# Side-chain swaps in a nanobody against a Lactococcus prophage protein

The surface that the nanobody covered on its target, a Lactococcus prophage protein, combined basic side chains from a strand and an adjoining loop, the face of a helix, and a patch of nonpolar residues bordered by an aspartate. All structures and effects on binding described here were inferred by computation, and none was observed experimentally.

Target sequence: MQAKYRGQLVEVWKISHRPIRETWVRHAFEQERLSWNEWNKNVLNFESISGDLALVGDFLIQKDGRRFHVVSRENVQRDLVFIDTEANYKIGN

Starting nanobody (VHH) sequence: QVQLVESGGGLVQAGDSLTLSCAASGRIDSTYYMGWFRQHPGKEREFVASIDWDDGSTYYADSVKGRFTISRDDVKNMVYLQMNSLKPEDTAVYYCAADDDGGPPLRVSAYDYWGQGTQVTVSS

Predicted starting complex, target first:
Amino acid sequence: MQAKYRGQLVEVWKISHRPIRETWVRHAFEQERLSWNEWNKNVLNFESISGDLALVGDFLIQKDGRRFHVVSRENVQRDLVFIDTEANYKIGN
Amino acid sequence: QVQLVESGGGLVQAGDSLTLSCAASGRIDSTYYMGWFRQHPGKEREFVASIDWDDGSTYYADSVKGRFTISRDDVKNMVYLQMNSLKPEDTAVYYCAADDDGGPPLRVSAYDYWGQGTQVTVSS
């Protein structure tokens, strides 16, 4: 899904163990840029300089196919503005 | 695949409280979000509140934060909207909605299944 983050268009995925429909997320797992923590299934390992935690229920964002950022579930309504685009609509395949 | 039935609407005075209920049936085990939306006369549906069915995360429109509370009962498959400190501008038809696909939890466009709506009228 897509949103604005600090006025910039980003790709968004709510971190969960549900089936992943976002192609960029599946690609990131295939490239080992994302992995589930072996000791805690609620923790997502991701490429982070600062060592930020990414938890199930938080929102993973990516701008322009680049670095990942995490917006916590507590901050999502403050920090993300979801937009109505065709990428945000449910499309049956 | 999911059927939603709202209840609990009515006519109240400003400052009153009211609880809306939504009974969910069908294939609710695939539900991602459930939410409440409202439609003011002559306007489009707008977001009120939603809840992630798995992790229990809640989301609120700024206009209702601190006054409204969404909650769920997984055993009875019920979703509730507790509305406190009601104002005349809360007057609308309130809809229960469900999302099984993980779209944006705050957006009308994310929700595929809708109830028939229940009228809430707040007089001054």

Residues were numbered sequentially along each chain, without an antibody numbering scheme. Each variant was built on and compared with the template, meaning the best design up to that point.

## D to Y at position 55 and D to N at position 101

Swapping D to Y at position 55 in CDR2 and D to N at position 101 in CDR3 was expected to reduce affinity. In the template, D55 formed a salt bridge with target K14, while D101 lay against target R21 and made a backbone hydrogen bond to it. The variant could not be placed reliably on the target. Removing negative charge near these basic residues may have been the cost, although the swaps were not separated.

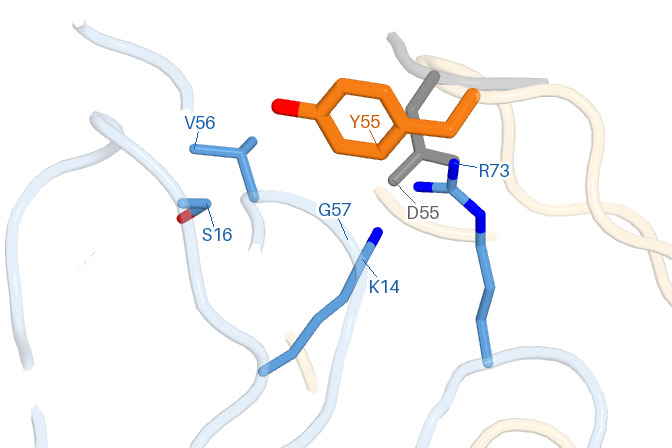
D to Y at position 55, with the old side chain in gray, the new one in orange and target residues including K14 and V56 in blue. Only one of the repeated predictions is pictured each time, with dashes for its possible hydrogen bonds; a bond that most other predictions lack is treated as absent in the text.

## L to I at position 106

Computed binding went down with L to I at position 106 in CDR3. The leucine had rested against target Q77 and F82. Isoleucine is equally large but branches closer to the backbone, which may have fitted this template less well. Its position was too uncertain to check that idea.

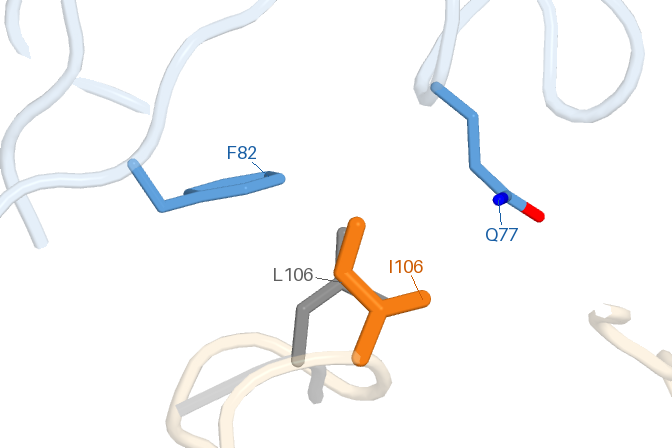
L to I at position 106, with target Q77 and F82.

## Y to V at position 59

The swap of Y to V at position 59 in CDR2 was predicted to be harmful. The tyrosine had hydrogen-bonded to target K14 and covered V76 and Q77 on the target helix. No dependable binding mode emerged for valine, which cannot make that bond and may have been too short to compensate through packing.

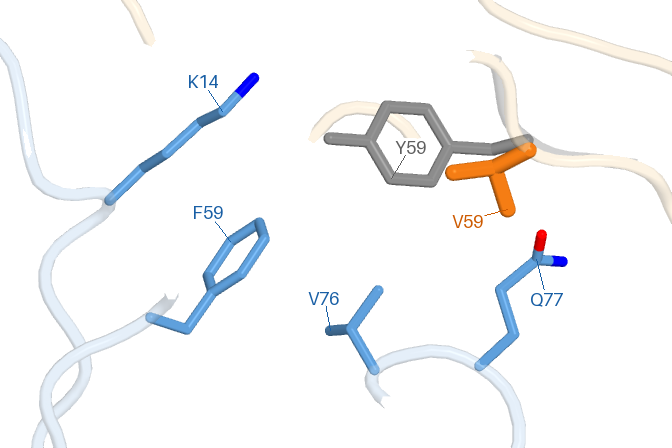
Y to V at position 59, overlaid on the template's pose, with target K14, F59, V76 and Q77.

## Y to S at position 32 and R to Q at position 107

A variant combining Y to S at position 32 in CDR1 with R to Q at position 107 in CDR3 was inferior by the score. Binder Y32 had leaned on target R18, and binder R107 had lain against target F82 while pairing with D84. Both replacements were smaller and polar, so either might have given up useful packing. The modelled complex was too uncertain to distinguish them.

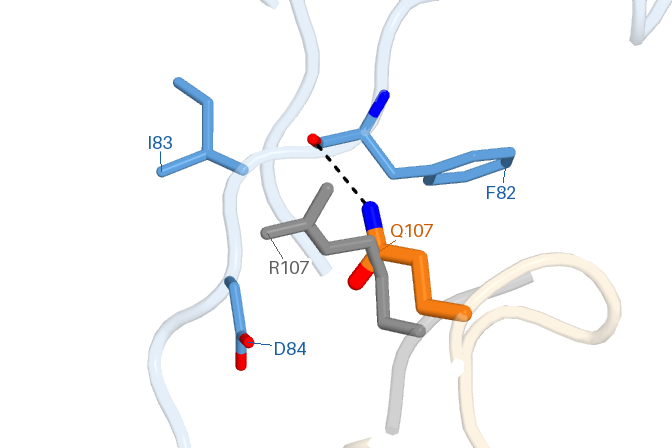
R to Q at position 107, with target F82, I83 and D84.

## D to N at position 52

Changing D to N at position 52 in CDR2 was predicted to diminish binding. The aspartate had formed salt bridges with both K14 and R18 of the target, and the variant found no settled orientation. Because asparagine keeps nearly the same shape, the negative charge was probably what mattered.

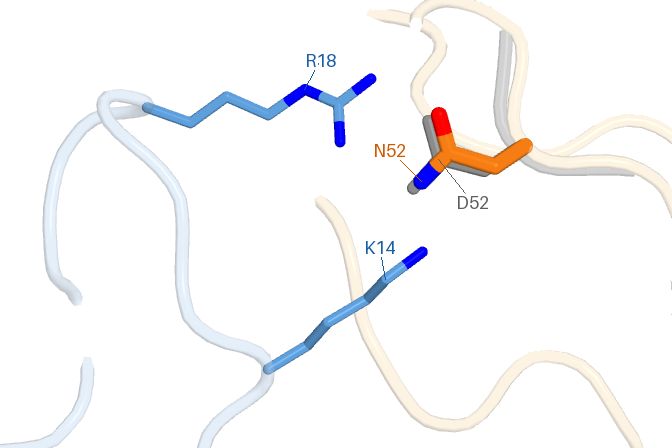
D to N at position 52, overlaid on the template's pose, with target K14 and R18.

## Y to F at position 59

With Y to F at position 59, computed binding went down. Phenylalanine kept the ring that had covered target V76 and Q77 but lacked the hydroxyl that bonded to target K14. Its placement was unresolved. A ring here may have been worth its bulk only when it also supplied that bond.

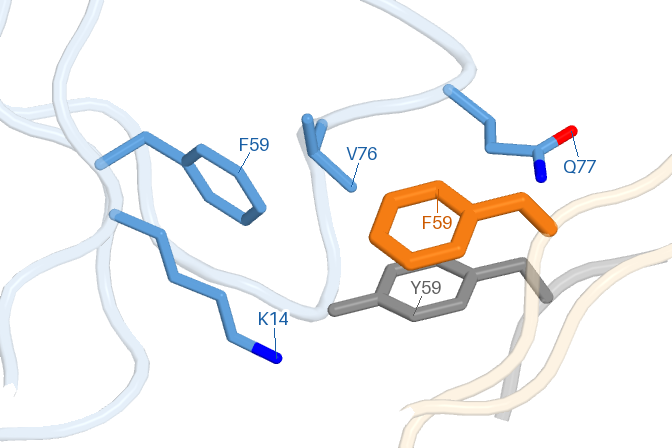
Y to F at position 59, with target K14, F59, V76 and Q77.

## R to L at position 107

The swap of R to L at position 107 was expected to enhance affinity. Leucine gave up the arginine's salt bridge to target D84 but packed against both F82 and D84. An exposed salt bridge often contributes little because water competes for both charges, so a compact nonpolar group plausibly suited this patch better. This variant became the template.

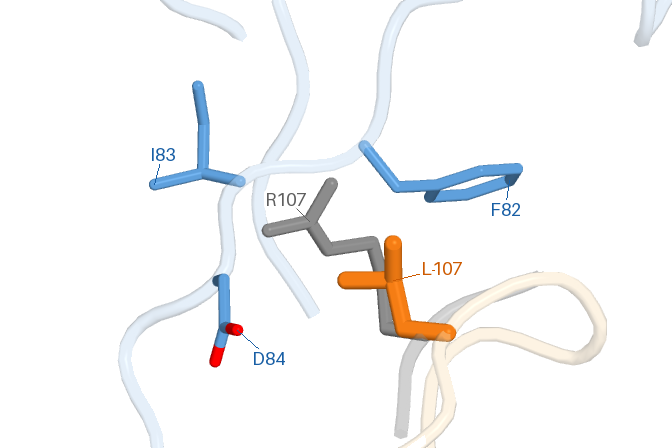
R to L at position 107, with target F82, I83 and D84.

## Y to F at position 32 and S to G at position 57

Together, Y to F at position 32 and S to G at position 57 in CDR2 were predicted to diminish binding sharply. Binder Y32 had packed against target R18 and made a backbone hydrogen bond to it, while binder S57 had hydrogen-bonded to target R73. No credible complex was obtained. Each swap removed a hydroxyl, and glycine may also have loosened CDR2, but their shares of the loss were unknown.

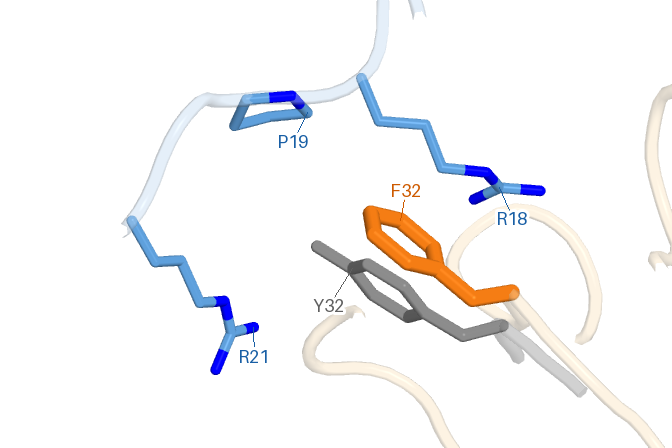
Y to F at position 32, with target R18, P19 and R21.

## W to L at position 53 and L to I at position 106

The pairing of W to L at position 53 in CDR2 with L to I at position 106 was superior by the score. Residue 53 only grazed target R18, before and after. Isoleucine 106 stayed against target F82 but left Q77, and binder P105 lost its contact with F82.

These contacts did not explain the gain. The isoleucine had been unfavorable alone on the starting design, so the difference could have come from L53, from the neighboring L107 or from their combination. Both swaps were carried forward.

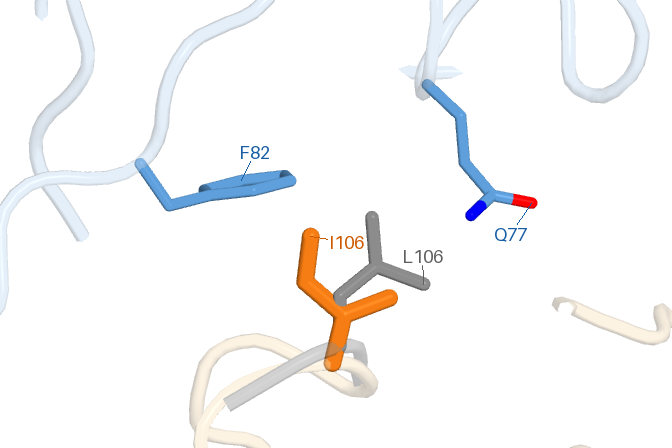
L to I at position 106, with target Q77 and F82.

## Y to E at position 32 and P to F at position 104

Swapping Y to E at position 32 and P to F at position 104 in CDR3 was expected to reduce affinity greatly. Glutamate lost the backbone hydrogen bond to target R18 but kept the packing and formed salt bridges with K14 and R18. Phenylalanine retained the proline's contacts with target M1 and F82 and also reached target F59.

The nanobody shifted, however. Binder D54 gained a salt bridge to target R18 and binder L107 met target M1, while binder D52 lost its bridge to R18 and binder Y59 its bond to K14. The new contacts seemingly did not repay this disruption, which could have arisen from crowded acidic groups or from losing the proline's rigidity.

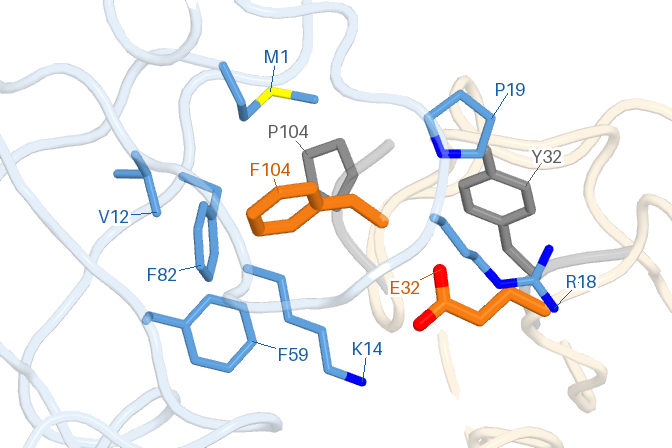
P to F at position 104 and Y to E at position 32, with target residues including M1, K14, R18, F59 and F82.

## Y to I at position 59

Changing Y to I at position 59 was predicted to boost binding. Isoleucine kept the tyrosine's packing against target F59 and V76 while giving up Q77 and the bond to K14. Nearby, binder S57 switched its hydrogen bond from target R73 to K14, and binder Y33 settled against K14. Binder D55 traded its K14 salt bridge for contact with target V56, and binder Y60 lost its backbone bond to target Q77.

Isoleucine may have offered more nonpolar reach than valine while leaving more room for rearrangement than phenylalanine, though those had been tried on an earlier template. The swap was retained.

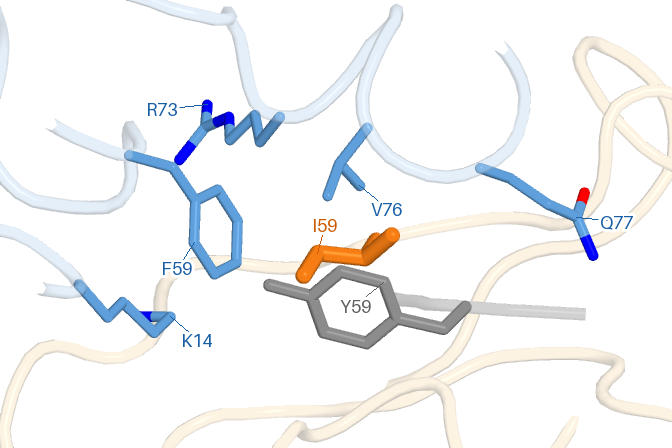
Y to I at position 59, with target K14, F59, R73, V76 and Q77.

## L to S at position 107

Computed binding went down steeply with L to S at position 107. In this template the leucine sat against target D84 and Y89. Serine, small and polar, probably could not cover that surface, and the variant's position on the target was ill defined.

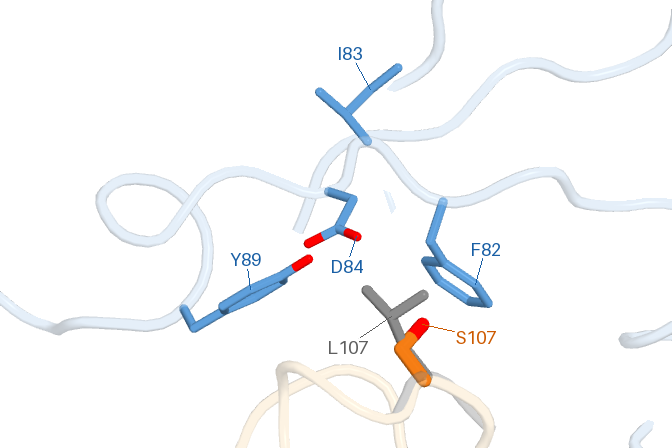
L to S at position 107, overlaid on the template's pose, with target F82, I83, D84 and Y89.

## D to Q at position 54 and D to F at position 101

The combination of D to Q at position 54 in CDR2 and D to F at position 101 was predicted to be very harmful. Binder D54 had lain against target R18, and binder D101 had made a backbone hydrogen bond to target R21. No reliable arrangement was found. Both swaps replaced an acid near an arginine with a larger neutral group, so charge or bulk at either site could have been responsible.

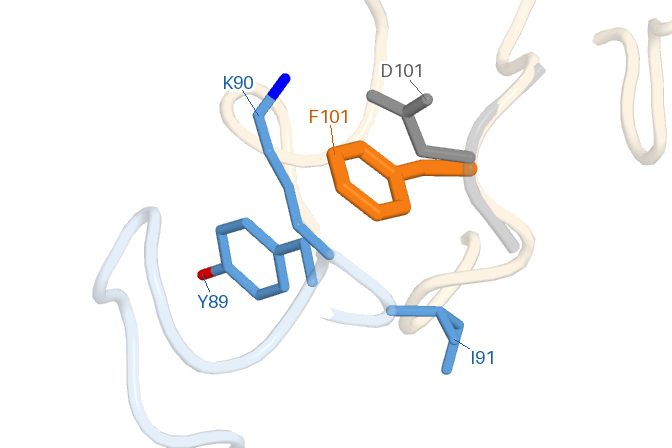
D to F at position 101, overlaid on the template's pose, with target Y89, K90 and I91.

## D to N at position 52 and T to I at position 58

A variant carrying D to N at position 52 and T to I at position 58, both in CDR2, was far inferior by the score. Binder D52 had bridged target K14 and R18, whereas binder T58 had merely brushed target R73. The complex was unresolved. The lost charge was the likelier cause, given its earlier cost alone, but a contribution from isoleucine could not be excluded.

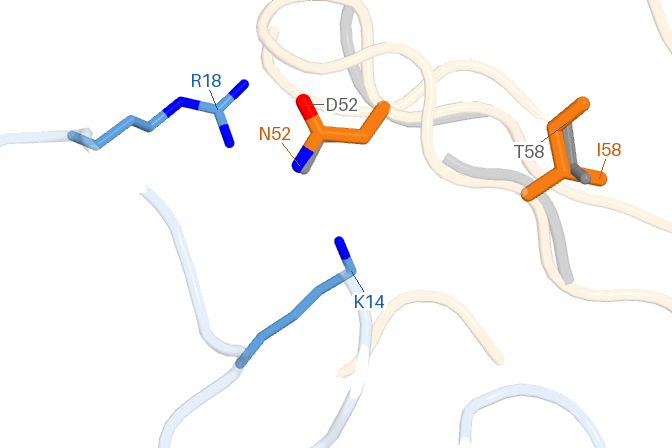
D to N at position 52 and T to I at position 58, overlaid on the template's pose, with target K14 and R18.

## L to A at position 107

The swap of L to A at position 107 was expected to reduce affinity markedly. Alanine is nonpolar but lacks the reach that brought leucine to target D84 and Y89, and it yielded no trustworthy placement. Taken with serine, this suggested that the site needed bulk as well as nonpolar character.

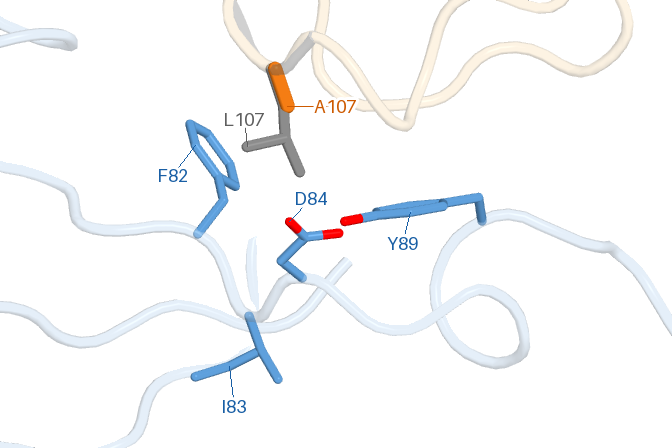
L to A at position 107, overlaid on the template's pose, with target F82, I83, D84 and Y89.

## D to W at position 54 and L to S at position 107

Combining D to W at position 54 with L to S at position 107 was predicted to diminish binding severely. The swaps removed an acid beside target R18 and the leucine against target D84 and Y89, and the binding mode became uncertain. Serine had already caused a large predicted loss alone, so the tryptophan's own effect remained unknown.

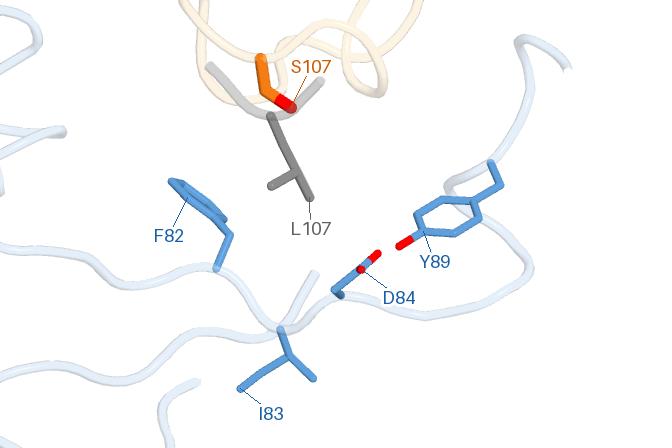
L to S at position 107, with target F82, I83, D84 and Y89.

## The final design

The best design carried W to L at position 53, Y to I at position 59, L to I at position 106 and R to L at position 107. It was far superior to the starting nanobody by the score, and its interface was predicted with moderate confidence.

Final sequence: QVQLVESGGGLVQAGDSLTLSCAASGRIDSTYYMGWFRQHPGKEREFVASIDLDDGSTIYADSVKGRFTISRDDVKNMVYLQMNSLKPEDTAVYYCAADDDGGPPILVSAYDYWGQGTQVTVSS

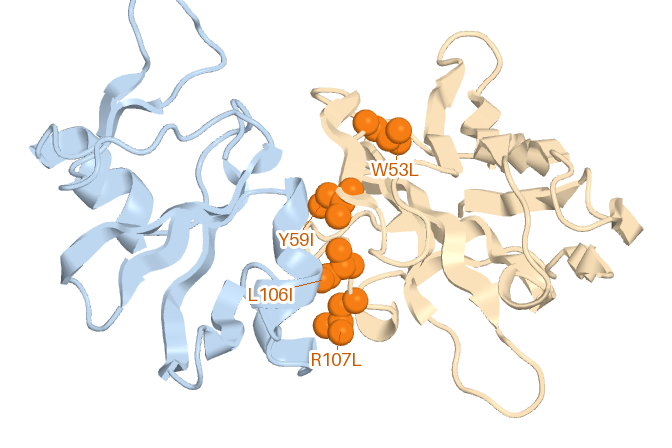
The whole final complex, with the target in pale blue, the nanobody in pale orange and the side chains that differ from the start as orange spheres.

## What the predictions favored

At the basic patch, the predictions favored a negative charge at binder position 52, bridging target K14 and R18. Binder Y32 and D54 flanked R18, Y33 and S57 met K14, and D101 and G102 made backbone hydrogen bonds to target R21. Variants altering positions 32, 54, 55, 57 or 101 all had lower computed binding, but each carried a second swap, which weakened the case for any individual residue.

Elsewhere they favored medium-sized aliphatic side chains. Binder I59 covered target F59 and V76, and binder L107 covered target D84 and Y89. Binder I106, favorable only in combination, finally lay against target V76, Q77 and F82. It followed P104, against target M1, F82 and Y89, and P105, against target K14 and F59. Hydrogen bonds from binder S109 to target D84, and from framework D62 and K65 to the target helix, completed the interface.

The changes to avoid, according to the predictions, were neutralizing position 52, shrinking position 107 to serine or alanine and, at least on the starting template, placing valine or phenylalanine at position 59. Extra salt bridges were a poor guide: the variant that added them shifted its pose and lost computed affinity, while the swaps at positions 59 and 107 that raised it each gave one up.